Client: How does a nanobody grip a site that mixes a basic loop, a short hydrophobic strand and loops where greasy side chains lie among acidic ones? The target is an LRRCT domain-containing protein from Oedothorax gibbosus, possibly just one domain of it.

Target sequence: MFPRRTKLRIIGLSYNKISTLPSDIFSDMPFLEQVFLAGNMMAVLPEETFQPVMSQLKILTVRGNPIKCDCSIAWVLQERVVKGNCYAPKAIRDKPFSQLTRRDIRC

Starting nanobody: EVQLVESGGGLVQAGGSLRLFCAASGFIFDAILVAWLRQAPGKRREWVALILNTGRTSYADSVKDRFTISRDNAKNTVSLQMNSLKPEDTAIYFCARFGGRTPALWGQGTQVTVSS

Here is the predicted structure of the unmutated complex.
Amino acid sequence: MFPRRTKLRIIGLSYNKISTLPSDIFSDMPFLEQVFLAGNMMAVLPEETFQPVMSQLKILTVRGNPIKCDCSIAWVLQERVVKGNCYAPKAIRDKPFSQLTRRDIRC
Amino acid sequence: EVQLVESGGGLVQAGGSLRLFCAASGFIFDAILVAWLRQAPGKRREWVALILNTGRTSYADSVKDRFTISRDNAKNTVSLQMNSLKPEDTAIYFCARFGGRTPALWGQGTQVTVSS
């Protein structure tokens, strides 16, 4: 008996008041290309949650989340597909990840 | 009209158990994933558990080993077995269906209250 397979390519989670995700939510999703998390309540983007799909993702948008940009976000600096902006600390509020440096996040 | 309806909530003493149900007319399990989320008063909505159309499950760390999500395709339902309940599990529990391109479909929620 073969389990049914889904070739999931897109997950849309935007505007859902999400503050956390299960750490293994993206495990076993080898075809996932697009993740939309805009307009949620996430303060942290844990590397371990996204790492399983980062090699093949074409976009991960997290714009409009209250993201705290400290050393824990450093992994994003190497990942051009991650589209987002900082909310904290205030000195770098609204700075897009594309303009973020290790100095900005004190890393 | 496609709707999700949660049931099974209520008042339970700490250490007790409840089983929540999420029912849909017809087509919920075309979805990519079905999830339980919860929101306590004054707090943000958080993920509790999810089940993919492949049968894989995932849980928030705070509920691992206490909660079990399962699917009954014959009844077109998803359930959440909640064991060893604690006062911090008190919340409105929402069932949600997520697809790729379509907006999420949410139920109206069911209250779970855990007294000490």

Consultant: It has to cover the nonpolar surface while finding partners for the polar groups it buries. All the structures and outcomes here are computed predictions, untested by experiment. Numbering runs sequentially along each chain, with no antibody scheme.

At the start, the binder's framework W47 lies against target L13, I18, L21 and P22. In CDR2, L50 and L52 meet target I25 and M29, and S58 hydrogen-bonds to target D24. F98 in CDR3 rests on target L13. Each variant is compared with the template, meaning the best design so far.

Client: What does L52T/Y59L/G99A do, with two changes in CDR2 and one in CDR3?

Consultant: It is a predicted loss, so the template stays. Beforehand, L52 sits against target M29, while Y59 only grazes target P22 and G99 grazes target I10 and G12. The variant cannot be placed reliably on the target, and no single change can be blamed.

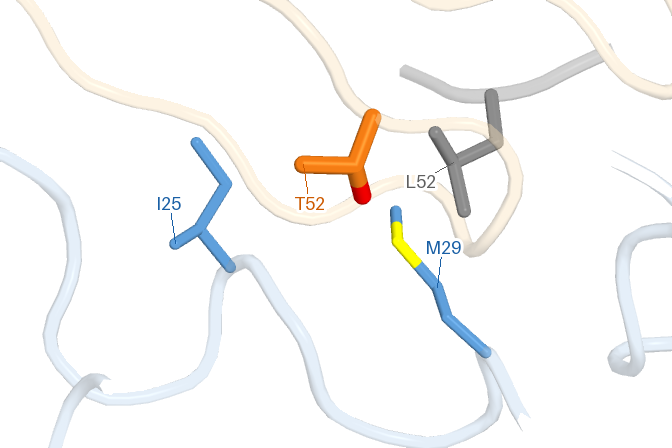
L52T beside target I25 and M29, with the old side chain gray, the new one orange and target residues blue. Only one of the repeated predictions is pictured each time, with dashes for its possible hydrogen bonds; the text counts only contacts that most of the models share.

Client: And I32V, in CDR1?

Consultant: That is more likely to bind, by the model, and becomes the template. Isoleucine rests on target L8, which the shorter valine hardly reaches. Elsewhere, binder L52 gains contact with target T6, and G100 forms a backbone hydrogen bond with target I10. Removing a little bulk may let the neighboring loops settle closer.

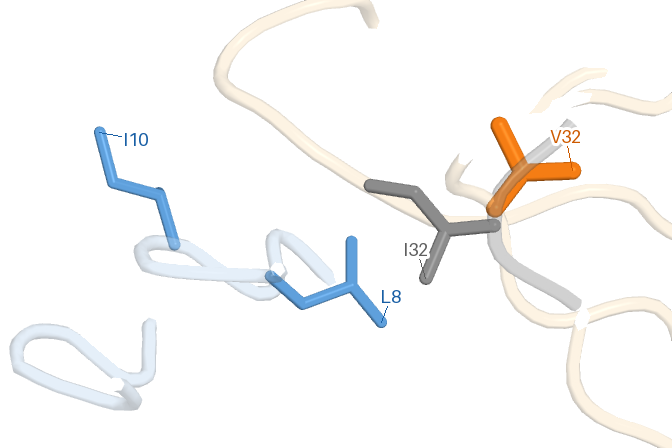
I32V with target L8 and I10.

Client: What about T54N in CDR2?

Consultant: A predicted loss, and T54 stays. Threonine fits against target R4, R5 and T6. Asparagine adds a hydrogen bond to the R4 backbone but gives up R5. Binder V32 moves onto target L8, while G100 loses its bond to target I10. The branched threonine may simply fit this loop better, and a new hydrogen bond need not repay lost packing.

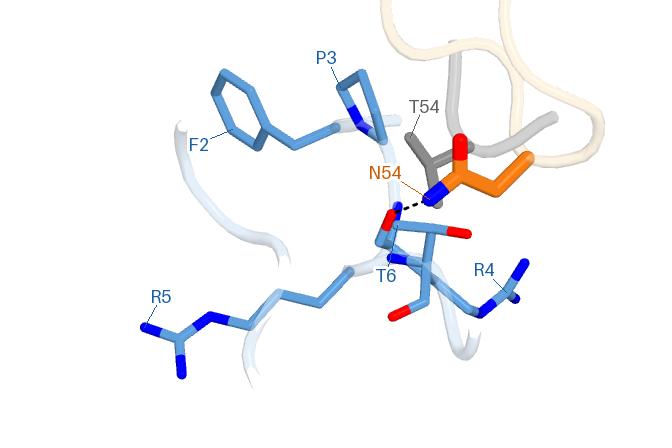
T54N alongside target F2, P3, R4, R5 and T6.

Client: Next door, how does N53D fare?

Consultant: It brings a predicted gain and joins I32V in the template. Both side chains hydrogen-bond to target T6, so the contacts alone don't explain it. Aspartate has nearly the same shape but is negative, which plausibly suits a target loop carrying R4, R5 and K7.

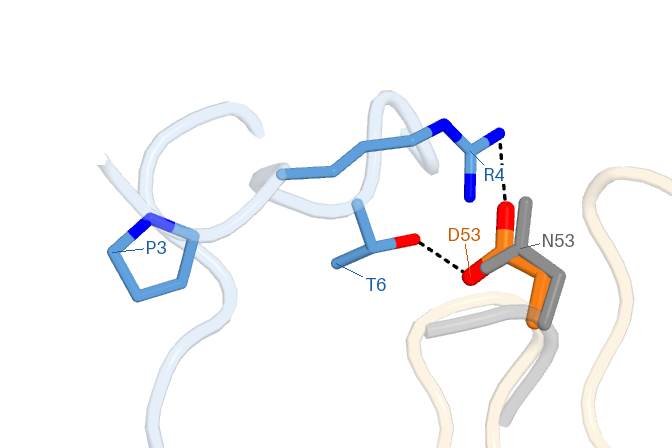
N53D near target P3, R4 and T6.

Client: Suppose CDR2 takes S58Y?

Consultant: The model makes it less likely to bind, so serine is kept. Tyrosine trades the hydrogen bond to target D24 for packing against P22, D24 and I25 and a bond to the I25 backbone. Binder D53 and R56 gain polar contacts, but W47 comes away from target L13 and I25, and R44 from target S19. The large ring may be displacing the framework from its seat.

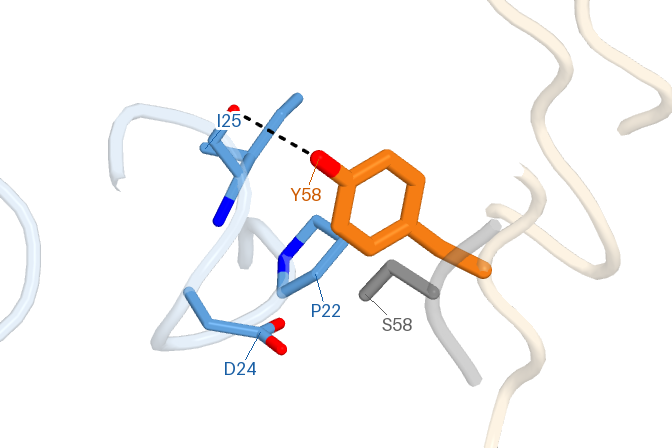
S58Y with target P22, D24 and I25.

Client: What happens with D53K?

Consultant: A large predicted loss, and the template is unchanged. Aspartate hydrogen-bonds to target T6, whereas the lysine variant has no dependable modelled position. A long, positive side chain is probably repelled by the basic loop.

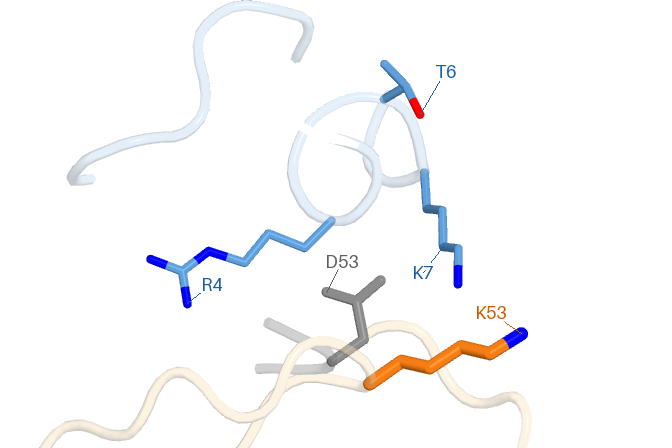
D53K beside target R4, T6 and K7.

Client: And D53W?

Consultant: This variant is far less likely to bind, by the model, and is dropped. Its placement is too uncertain to say what replaces the bond to target T6. Tryptophan removes the negative charge and adds much bulk, and either could matter.

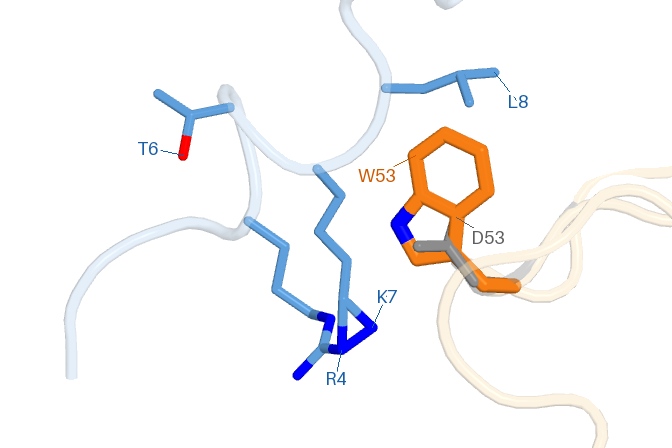
D53W among target R4, T6, K7 and L8.

Client: Back in CDR1, what comes of L33W?

Consultant: The result is a predicted loss, so leucine remains. L33 touches target I25, while tryptophan reaches L8, I11 and M29 instead. Binder R101 picks up target I10, and R56 loses target D28. Touching more hydrophobic residues is no guarantee of a better fit, and the ring may be too large here.

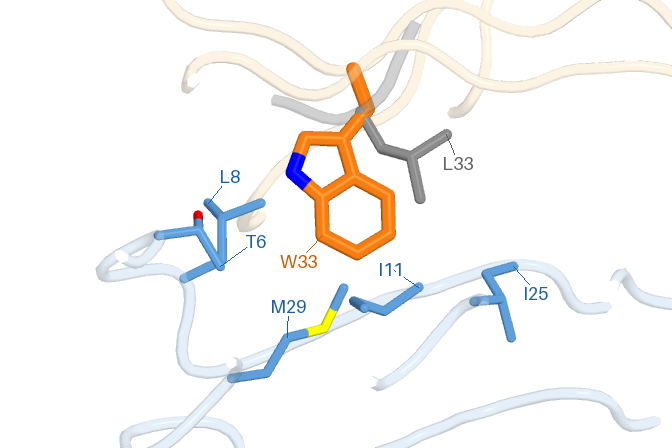
L33W with target T6, L8, I11, I25 and M29.

Client: How about G100S in CDR3?

Consultant: The prediction is about level, and the template keeps glycine. The backbone hydrogen bond to target I10 disappears, and serine only brushes I10 and G12. That suggests this bond is dispensable.

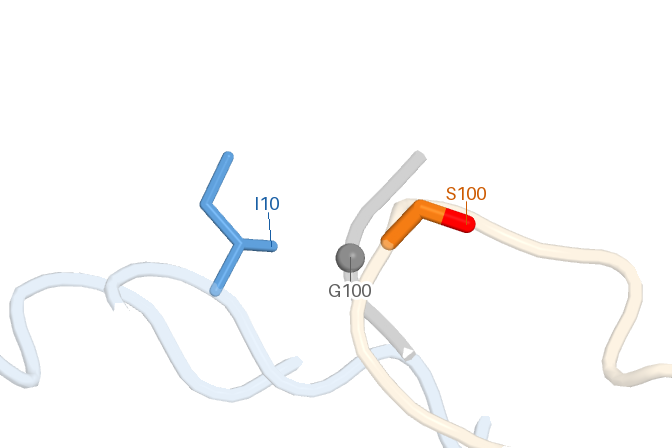
G100S next to target I10.

Client: And G100F at the same position?

Consultant: By the model, it is less likely to bind, and it is set aside. The same bond goes, and the ring makes only glancing contact with target L8 and I10, although framework R44 and R45 gain contacts with target M41 and K17. Since serine is tolerated, the likelier cost is a bulky, greasy group with nowhere to nestle.

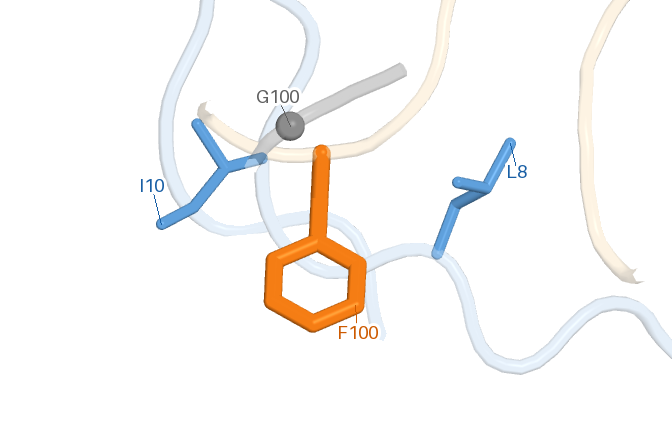
G100F near target L8 and I10.

Client: What does L50M do in CDR2?

Consultant: It makes little predicted difference, so L50 stays. Leucine covers target P22 and I25, and methionine keeps only I25. Either medium-sized hydrophobic side chain seems adequate.

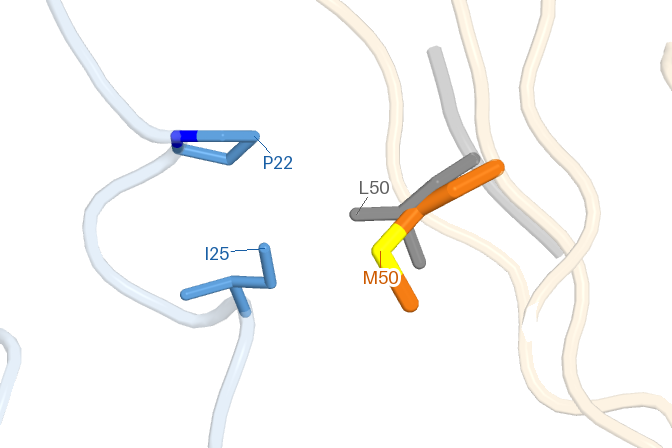
L50M with target P22 and I25.

Client: And R101T in CDR3?

Consultant: It is about as likely to bind, by the model, and is not carried forward. Neither side chain holds a lasting contact with the target. Binder G100 loses its bond to target I10, again at no evident cost.

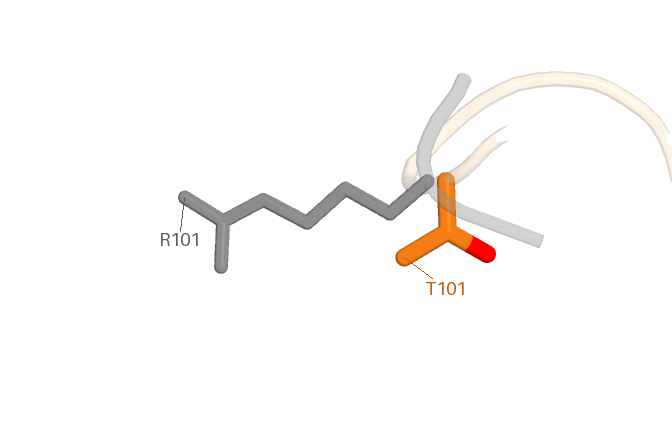
R101T, with no target residue near enough to draw.

Client: Returning to CDR2, what about D53S?

Consultant: That gives a large predicted loss, and aspartate is retained. Serine drops the hydrogen bond to target T6 and finds no stable partner. Binder T54 also loses T6, W47 loses target L13 and R56 loses target D28, while R44 gains target M41. Serine is small, so crowding is an unlikely cause. Aspartate's reach and charge may steady the wider interface.

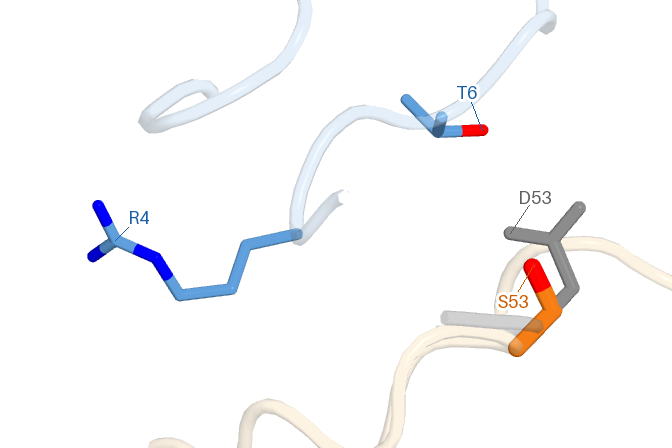
D53S beside target R4 and T6.

Client: How does the combination D53S/G100S/R101T come out?

Consultant: Far less likely to bind, by the model, so the template holds. S53 keeps just a trace of contact with target T6. S100 skims target L8, R9 and I10 without the backbone bond, and T101 stays free. Binder R56 gains a salt bridge to target D24, and R44 meets target M41. Given the single variants, D53S is the probable cause.

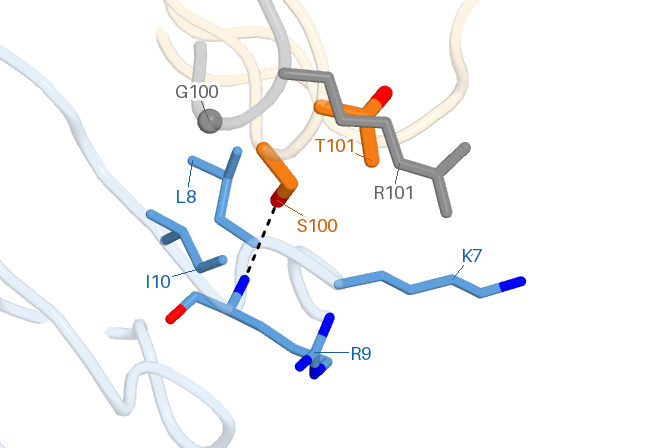
The G100S/R101T changes with target K7, L8, R9 and I10.

Client: What about L52W/F98V/R101E, spanning CDR2 and CDR3?

Consultant: It is a large predicted gain, and all three changes enter the template. Position 52 shifts from target M29 to I25. V98 keeps phenylalanine's contact with target L13 and adds a backbone hydrogen bond to target G12, as does binder A104. E101, like the arginine, has no steady partner. Binder D53 now also bonds to the target K7 backbone, and R56 forms a salt bridge with target D24, though W47 loses target I25 and R56 loses target D28.

Valine is smaller and favors extended backbones, so it may help CDR3 pair with the target strand. The changes come together, however, and none can take the credit alone.

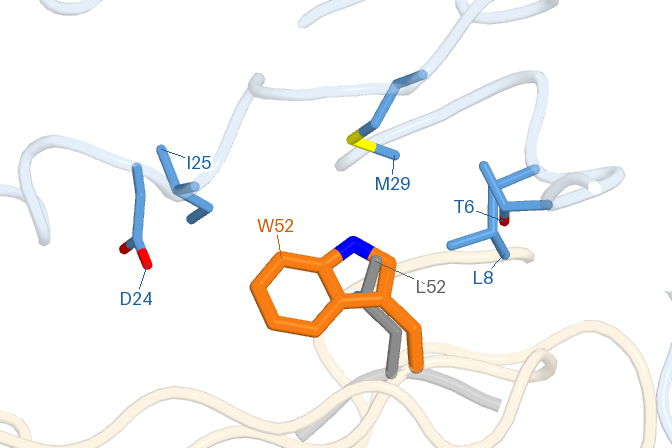
L52W with target T6, L8, D24, I25 and M29.

Client: What follows from G99L in CDR3?

Consultant: A large loss is predicted, and glycine stays. G99 lies lightly against target L8, I10 and I11, while the leucine variant yields no trustworthy arrangement of the complex. There may be no room for its side chain, or the loop may need glycine's flexibility.

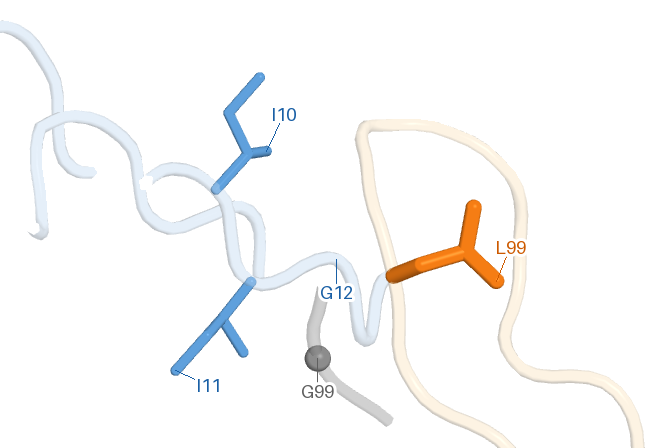
G99L alongside target I10, I11 and G12.

Client: And D53N, restoring the original residue?

Consultant: The model finds it much less likely to bind, so D53 is kept. Aspartate packs against target T6 and hydrogen-bonds to both T6 and the K7 backbone, whereas asparagine merely grazes R4 and T6. Binder T54 loses target P3, R5 and T6, despite new contacts from W47 to target I25 and from W52 to target D24 and S27. With shape nearly unchanged, the carboxylate appears to be what holds CDR2 against the basic loop.

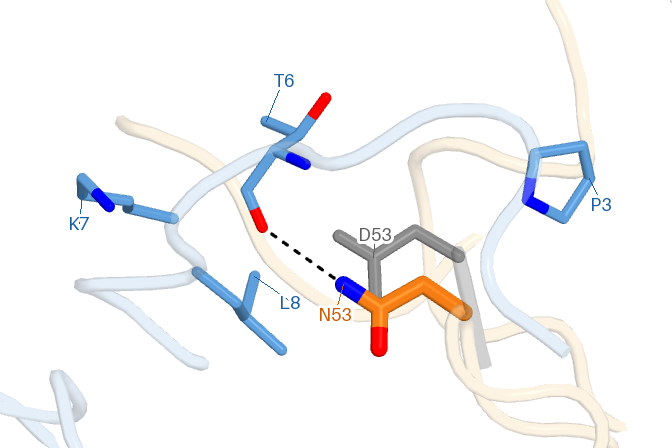
D53N near target P3, T6, K7 and L8.

Client: Which design is best overall?

Consultant: The one carrying I32V/L52W/N53D/F98V/R101E. By the model it is far more likely to bind than the start, and its interface is predicted with confidence.

Final sequence: EVQLVESGGGLVQAGGSLRLFCAASGFIFDAVLVAWLRQAPGKRREWVALIWDTGRTSYADSVKDRFTISRDNAKNTVSLQMNSLKPEDTAIYFCARVGGETPALWGQGTQVTVSS

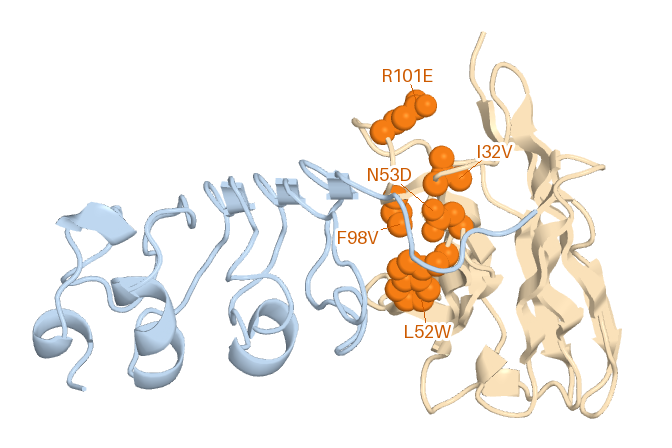
The whole final complex, with the target pale blue, the binder pale orange and side chains that differ from the start as orange spheres.

Client: So what does this target want from a binder?

Consultant: At the basic loop, the predictions favor aspartate at binder position 53, bonding to target T6 and the K7 backbone, with threonine packed beside it at 54. Along the target strand, they favor backbone pairing of binder V98 and A104 with target G12, and glycine at 99.

The hydrophobic patch of target L13, L21, P22 and I25 is covered by binder W47, L50 and W52, with methionine also tolerated at 50. At its edge, binder R56 and the small S58 satisfy target D24, and W106 bonds to target N16. W52, V98 and E101 are supported only as a set, and W47, R56 and W106 only by their contacts.

The predictions argue against neutral or positive replacements at 53 and against added bulk at 33, 58, 99 or 100, and they prefer valine to isoleucine at 32. Overall, they favor a matched charge at the basic loop and compact side chains where the two backbones draw close.